Biochemist: The target is a LytR/CpsA/Psr regulator C-terminal domain-containing protein from Micrococcus.

Target sequence: MRGTHVTVYNATRSQGLAASYAQRLTSAGYTSVDAKNWSGYGIQSSTVLYNGSANKAAAEAVGKELGFPVMQTPNLQVNGVAVVVTG

Starting antibody Fv, with heavy (H:) and light (L:) chains each numbered sequentially: VH: QVQLQQSGPELVRPGVSVKISCKGSGYTFTKYTMHWVKQSHAESLEWIGVIEPALNMANYNQKFKDKATMTVDISSSTAYLELARLTSEDSAIYYCARELDDYRGFDYWGQGTLVTVSS VL: DIVMTQTPKFLLVSAGDKVTITCKASQSVGKLLTWYQQKPGQSPKLLIYYTSKRYAGVPDRFTGSGYGTDFTFTISTVQAEDLAVYFCQQTRQEPYTFGGGTKVEIK

The predicted pose of the binder on its target:
Amino acid sequence: MRGTHVTVYNATRSQGLAASYAQRLTSAGYTSVDAKNWSGYGIQSSTVLYNGSANKAAAEAVGKELGFPVMQTPNLQVNGVAVVVTG
Amino acid sequence: QVQLQQSGPELVRPGVSVKISCKGSGYTFTKYTMHWVKQSHAESLEWIGVIEPALNMANYNQKFKDKATMTVDISSSTAYLELARLTSEDSAIYYCARELDDYRGFDYWGQGTLVTVSS
Amino acid sequence: DIVMTQTPKFLLVSAGDKVTITCKASQSVGKLLTWYQQKPGQSPKLLIYYTSKRYAGVPDRFTGSGYGTDFTFTISTVQAEDLAVYFCQQTRQEPYTFGGGTKVEIK
Repeated sequence: MRGTHVTVYNATRSQGLAASYAQRLTSAGYTSVDAKNWSGYGIQSSTVLYNGSANKAAAEAVGKELGFPVMQTPNLQVNGVAVVVTG
Repeated sequence: QVQLQQSGPELVRPGVSVKISCKGSGYTFTKYTMHWVKQSHAESLEWIGVIEPALNMANYNQKFKDKATMTVDISSSTAYLELARLTSEDSAIYYCARELDDYRGFDYWGQGTLVTVSS
Repeated sequence: DIVMTQTPKFLLVSAGDKVTITCKASQSVGKLLTWYQQKPGQSPKLLIYYTSKRYAGVPDRFTGSGYGTDFTFTISTVQAEDLAVYFCQQTRQEPYTFGGGTKVEIK
């Protein structure tokens, strides 16, 4: 069902926030989900990131599942979807 | 099986730049962030910064912002550290290190690259 | 920047002794405190993460404890192979910062 790779990035100082969102996605049927710390900047609120039209539908599905807006970025250089969580 | 293999030692004159490589193997390179650490002597470790390979985004310790440039080449699973306008204060061992996840520190380190800036 | 003050700077001990190293943070780091071992000529090796959890393969003579600003690392029965410099590191906020290190020598 949800074969798109999703990486959840923790943009907070709260330990384990990305892992908890990753578990929520796994429970929703996503089969490939990782959690790690956010190393970037410029994201003020929780957001789903994608690059290229081929990933847009998957990003919108993740955004609907989590209640987050979706944003295209050329910086995402792997296939799949990134989720940045701020709270 | 996880290994971070760094390029060999550099002996250079002041004012030049060097570019150190760190090749990751035994894991999916884009699943982990890469960090760089400077060791000036046995008891001095300094964090240079972090780069996110999947986003090609870096964040620097302000102390190193004008000295260091971090990049990645995802296709070769290699991270790079470029050090500009070297002085004797840049002589050190430079390490790449992989961050585990959002709970933990650095679980794998490269073997280190000695940079010696001679006059 | 969060300053990590590590004490002592040097220990000369006998095999079998208990080693205790402390790190004090200039502001709270919660439990995001890591301990590394660096043997002569080697890169650092992760021993303890999240204050007290041993990384895979690390012997149980190595322990850590603490919270907030005060952290302790202990080698319960030091062995000759434990000759190294030990570092604490906070990962609560960037820039990540290290303690000044503790050199442990075995006589």

Structural biologist: The structures and binding effects are computed, not measured, and could be mistaken.

Biochemist: Does H:Val50→Phe + H:Tyr103→Leu + L:Tyr50→Phe compromise binding relative to the start?

Structural biologist: Yes, predicted binding weakens. Neither antibody has a reliable placement on the target, so contacts cannot explain it. The start remains the working design.

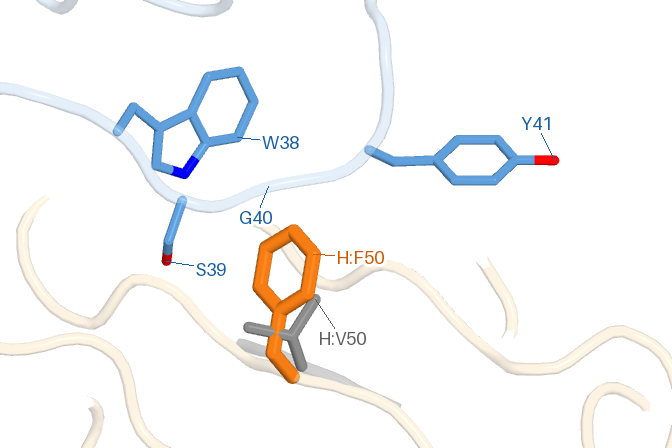
H:Val50→Phe near target Trp38 and Tyr41, with the old binder laid onto the new pose, the old side chain gray, the new orange and target residues blue. Throughout, dashed lines are the polar contacts of just the one model drawn; only those that persist from model to model count as bonds in the text.

Biochemist: Does H:Leu55→His make this binder stickier?

Structural biologist: Yes, it is predicted to be stickier, and we keep it. A credible pose emerges, with this CDR-H2 histidine hydrogen-bonding to the target's Tyr9 and resting against Tyr9 and Leu76. A flat ring may suit that surface better than branched leucine.

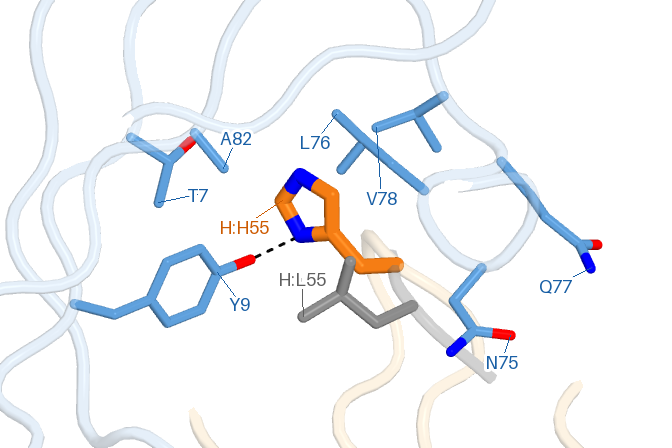
H:Leu55→His beside target Tyr9 and Leu76.

Biochemist: Consider H:Glu52→Asp + H:His55→Phe + L:Glu94→Asp. Does it raise, lower or preserve binding?

Structural biologist: It raises predicted binding greatly and becomes the working design. H:Phe55 gives up histidine's hydrogen bond but nestles among target Tyr9, Trp38, Leu49, Asn75, Leu76 and Ala82, a largely hydrophobic pocket. H:Asp52 retains the bond to Tyr9 and salt bridge to Lys36. In CDR-L3, L:Asp94 forms a salt bridge with Arg13, which glutamate only grazed. Any of these could contribute.

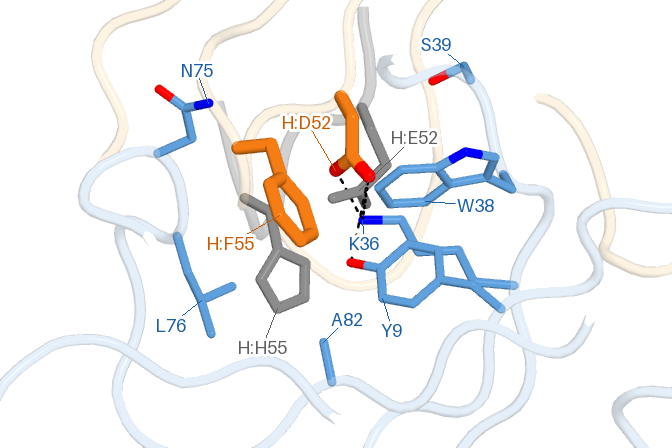
H:His55→Phe and H:Glu52→Asp with target Tyr9, Lys36, Trp38 and Leu76.

Biochemist: Does L:Arg92→Glu compromise binding relative to the working design?

Structural biologist: Yes, in the prediction it does. Both residues hydrogen-bond to target Arg13 through their backbone, and glutamate adds contact there but no salt bridge. L:Lys31 loses its bond to target Gln15, though the contacts offer no clear explanation.

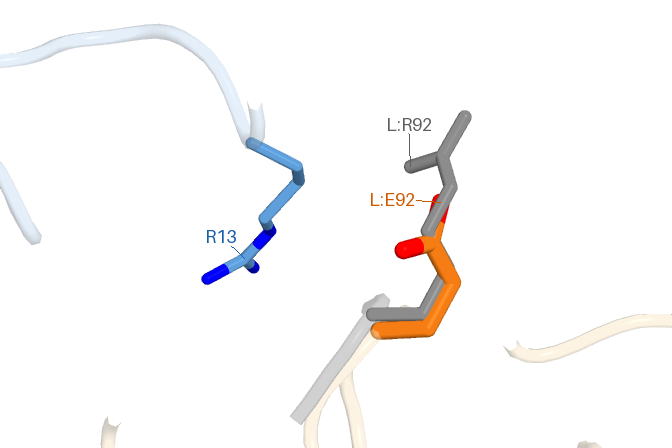
L:Arg92→Glu beside target Arg13.

Biochemist: Does H:Lys31→Arg + H:Ala54→Thr + H:Tyr103→Phe make it stickier?

Structural biologist: No, less sticky, as modelled. H:Arg31 preserves the salt bridge to target Asp34, and H:Thr54 adds a hydrogen bond to Tyr9. But without its hydroxyl, CDR-H3's H:Phe103 loses bonds to Arg13 and the Asn10 backbone, while H:Phe55 slips off Ala82. Those losses may outweigh the gain.

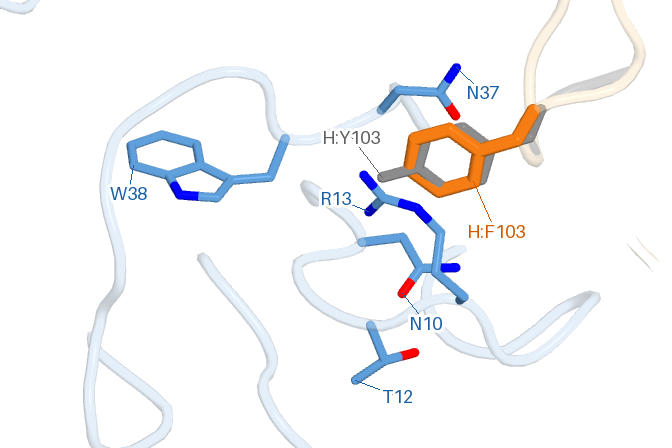
H:Tyr103→Phe near target Asn10, Arg13 and Asn37.

Biochemist: Consider H:Tyr32→Ser + H:Ala54→Gly + H:Met57→Leu. Which way does binding go?

Structural biologist: Down, by prediction. H:Gly54 keeps the backbone bond with target Gln77 but lacks the methyl that touched Val78. H:Leu57 abandons methionine's contact with Tyr41 and only brushes Asn75. H:32 hardly reaches the target either way, so thinner CDR-H2 packing is a plausible cause.

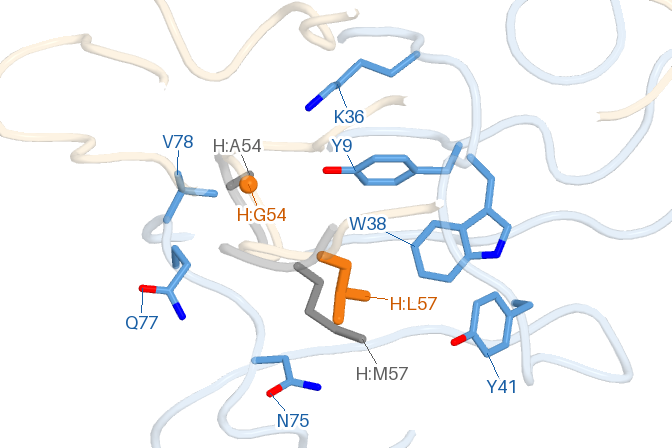
H:Ala54→Gly and H:Met57→Leu near target Tyr41, Gln77 and Val78.

Biochemist: Does H:Lys31→Arg + H:Leu100→Met + H:Asp102→Glu + L:Tyr50→Lys compromise binding?

Structural biologist: Yes, it is expected to. The longer H:Glu102 reaches beyond target Gly16 to bond with Asn10 and the backbone of Leu17, Ala18 and Ala19. However, H:Arg31 trades the Asp34 salt bridge for His5, and L:Lys50 scarcely meets Gln15, where tyrosine lay. H:Met100, H:Glu99 and H:Tyr103 all lose bonds to Asn37. No single mutation can be blamed.

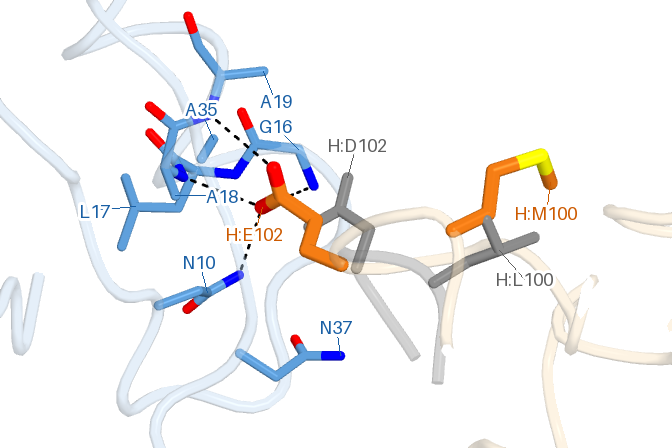
H:Asp102→Glu and H:Leu100→Met with target Asn10, Gly16 to Ala19, and Asn37.

Biochemist: Does H:Phe55→Ile make it stickier?

Structural biologist: No, far less sticky in the model. Isoleucine still meets target Tyr9 and Trp38, but leaves Leu49, Asn75, Leu76 and Ala82 for Gln77 and Val78. Hydrophobicity alone seems insufficient, and the pocket probably needs a ring's reach and shape.

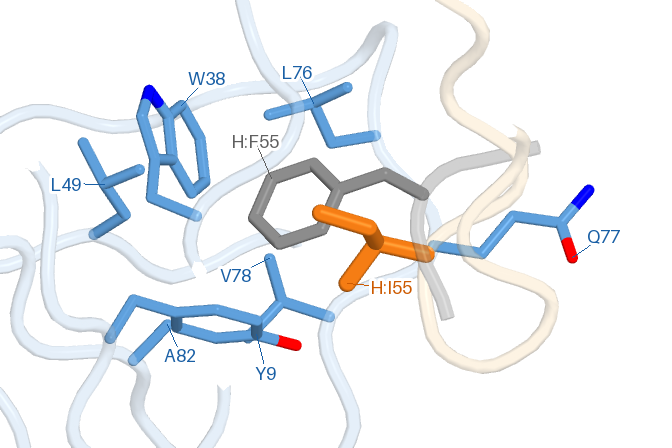
H:Phe55→Ile among target Tyr9, Trp38, Leu49, Leu76 and Val78.

Biochemist: Consider H:Arg104→Trp. Does it raise, lower or preserve binding?

Structural biologist: It raises predicted binding, so we carry it forward. The CDR-H3 arginine had no lasting contact, whereas tryptophan hydrogen-bonds to target Gln15, which L:Lys31 releases. H:Tyr103 exchanges its bond to Arg13 for one to the Trp38 backbone. Removing a positive charge near Arg13 might also help.

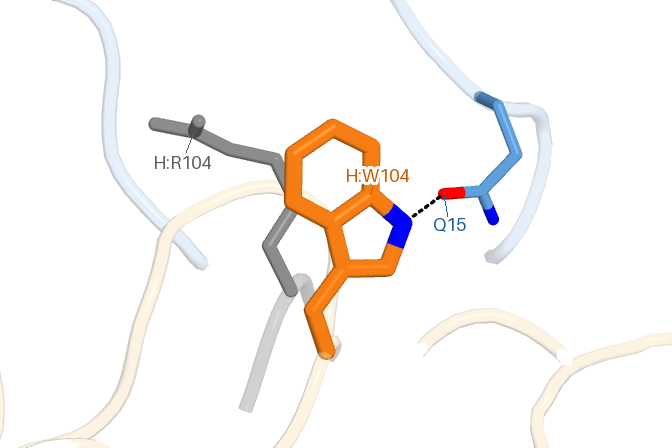
H:Arg104→Trp beside target Gln15.

Biochemist: Does H:Phe55→Ile + H:Tyr103→His + L:Tyr50→Arg + L:Thr91→Gly compromise binding?

Structural biologist: Yes, severely in the prediction, leaving no trustworthy pose. The original residues engaged the target's hydrophobic pocket, Asn37, Gln15 and Arg13. Isoleucine at H:55 was already costly alone, so it is a likely contributor.

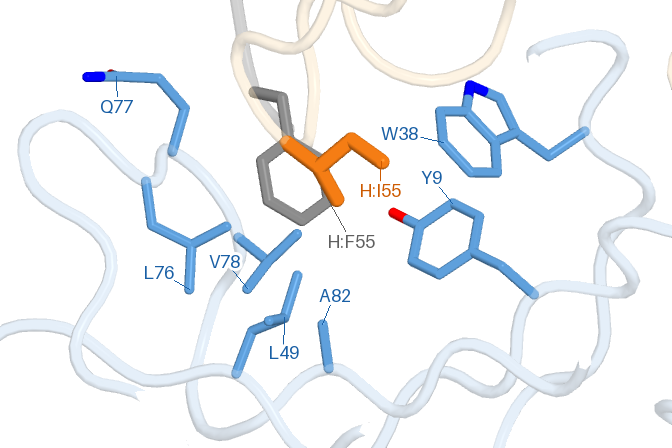
H:Phe55→Ile with target Tyr9, Trp38, Leu49 and Leu76.

Biochemist: Does H:Phe55→Trp + H:Leu100→Ala + H:Tyr103→Trp + L:Arg92→Tyr make it stickier?

Structural biologist: No, it is computed to be about equally sticky, and the working design stands. H:Trp55 fills the same pocket, adding target Thr73 and a hydrogen bond to Tyr9. H:Ala100 and L:Tyr92 keep their backbone bonds, which need no particular side chain. H:Trp103 bonds to the Thr12 backbone instead of Asn10, Trp38 and Asn37. Gains and losses may cancel.

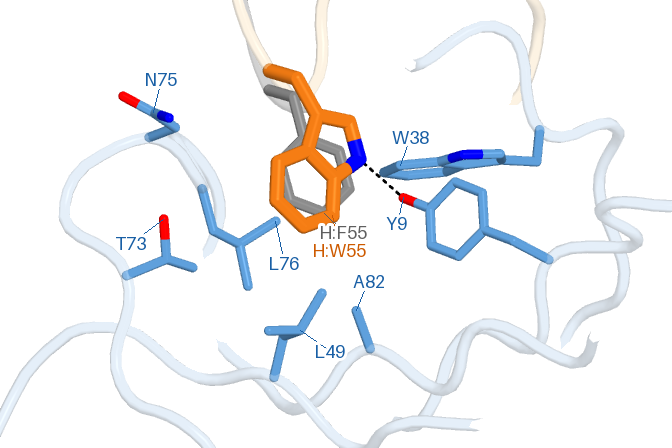
H:Phe55→Trp among target Tyr9, Trp38, Leu49 and Thr73.

Biochemist: Consider H:Asp102→Asn. What happens to binding?

Structural biologist: Predicted binding falls sharply, and the pose becomes uncertain. Aspartate hydrogen-bonded to target Asn10 and the Gly16 backbone, just before a helix begins. Asparagine is similar in size but neutral, so charge probably matters: a helix's first turn exposes backbone NH groups that welcome a carboxylate.

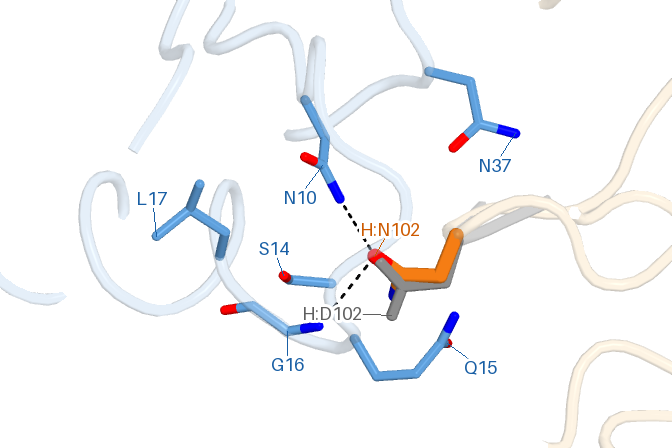
H:Asp102→Asn near target Asn10, Gly16 and Leu17.

Biochemist: Does H:Asp102→Tyr + H:Tyr103→Ser + L:Thr91→Tyr compromise binding?

Structural biologist: Yes, predicted binding is far weaker, with no dependable pose. The carboxylate by the helix is gone again, as is the H:103 ring against target Arg13 and Asn37, and L:91 gains bulk beside Arg13. Losing the acid could suffice, but the effects cannot be separated.

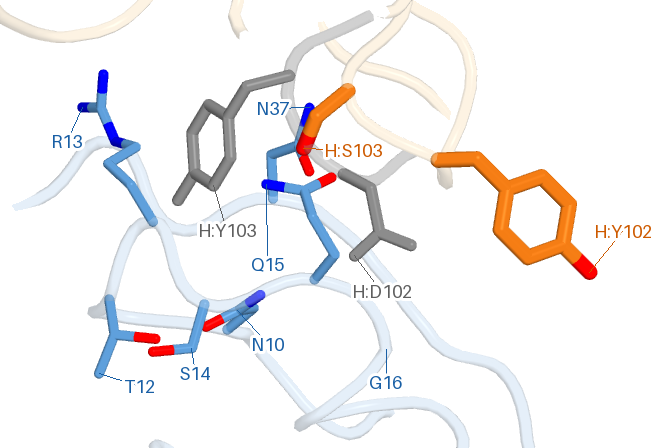
H:Asp102→Tyr and H:Tyr103→Ser near target Asn10, Arg13 and Gly16, with the variant laid onto the earlier design's pose.

Biochemist: Does H:Thr33→Asn + H:Asp102→Glu + H:Tyr103→Ser + L:Leu33→Ile make it stickier?

Structural biologist: Yes, stickier by prediction, and this becomes the working design. H:Glu102 keeps the bond to target Asn10 and reaches the backbone of Leu17, Ala18 and Ala19, apparently capping the helix. H:Ser103 makes little contact, but H:Trp104 now lies against Arg13, Gln15 and Asn37, perhaps taking over from the tyrosine. In CDR-H1, H:Asn33 bonds to the Asn37 backbone, which threonine did not, while L:33 stays clear of the target. Both H:Glu102 and H:Ser103 appeared in weaker designs, so the credit belongs to the combination.

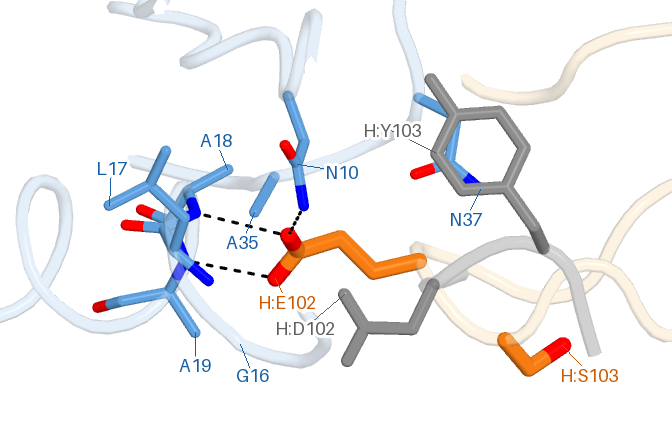
H:Asp102→Glu and H:Tyr103→Ser with target Asn10, Leu17 to Ala19, and Asn37.

Biochemist: Consider H:Asp52→Glu + H:Phe55→Leu + H:Asp101→Asn + L:Arg92→Gln. Does it raise, lower or preserve binding?

Structural biologist: It lowers modelled binding. H:Glu52 holds the salt bridge to target Lys36 and adds a bond to Tyr9, H:Asn101 gains a backbone bond to Asn37, and L:Gln92 contacts Arg13 as before. But H:Leu55 lets go of Leu49, Asn75 and Ala82, making an underfilled pocket the likeliest cause.

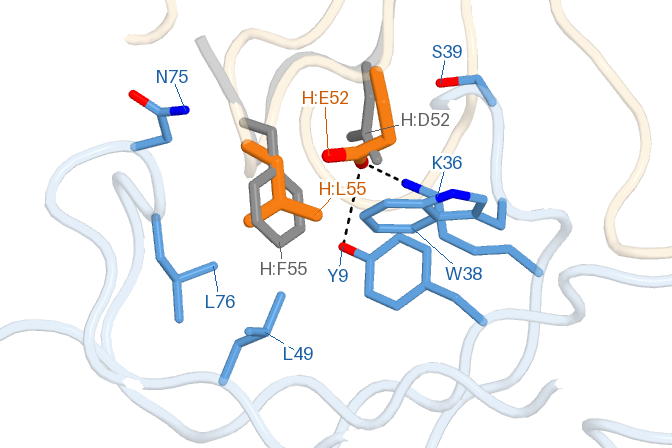
H:Phe55→Leu and H:Asp52→Glu with target Tyr9, Lys36, Trp38 and Leu49.

Biochemist: Does L:Tyr50→Phe compromise binding?

Structural biologist: No, it roughly matches the working design in the prediction, and we keep tyrosine. Either CDR-L2 ring rests on target Gln15, so the hydroxyl seems dispensable, although H:Trp104 loses its contact with Gln15.

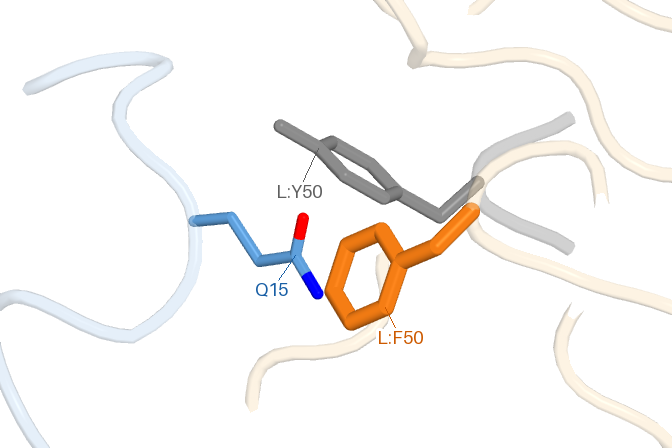
L:Tyr50→Phe beside target Gln15.

Biochemist: Which design is best overall?

Structural biologist: The one carrying H:Thr33→Asn + H:Glu52→Asp + H:Leu55→Phe + H:Asp102→Glu + H:Tyr103→Ser + H:Arg104→Trp + L:Leu33→Ile + L:Glu94→Asp. It is predicted to bind far better than the start, with a confidently modelled interface.

Final sequence: VH: QVQLQQSGPELVRPGVSVKISCKGSGYTFTKYNMHWVKQSHAESLEWIGVIDPAFNMANYNQKFKDKATMTVDISSSTAYLELARLTSEDSAIYYCARELDESWGFDYWGQGTLVTVSS VL: DIVMTQTPKFLLVSAGDKVTITCKASQSVGKLITWYQQKPGQSPKLLIYYTSKRYAGVPDRFTGSGYGTDFTFTISTVQAEDLAVYFCQQTRQDPYTFGGGTKVEIK

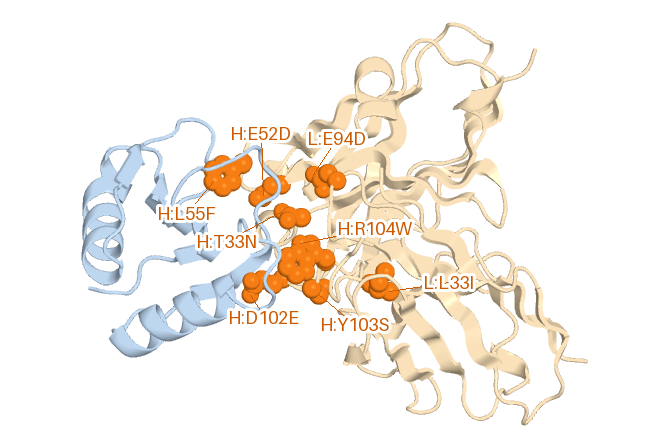
The whole final complex, with the target pale blue, the binder pale orange and side chains that differ from the start as orange spheres.

Biochemist: What does this target want from a binder?

Structural biologist: The predictions favor two anchors. One is an aromatic ring at H:55, phenylalanine or possibly tryptophan, in the pocket lined by target Tyr9, Trp38, Leu49 and Leu76. The other is a carboxylate at H:102, by Asn10 and the helix starting at Leu17, with glutamate reaching farther than aspartate.

Around these, they favor tryptophan at H:104 and a ring at L:50 against target Gln15. The best design also places acids at H:52 and L:94 opposite Lys36 and Arg13, and hydrogen-bonding side chains at H:33 and H:99 by Asn37, though none of these is tested alone.

They argue against branched aliphatic residues at H:55, neutral residues at H:102, glutamate at L:92 and, less certainly, trimming the packing around H:54 and H:57. Added hydrogen bonds do not appear to make up for a weakened anchor.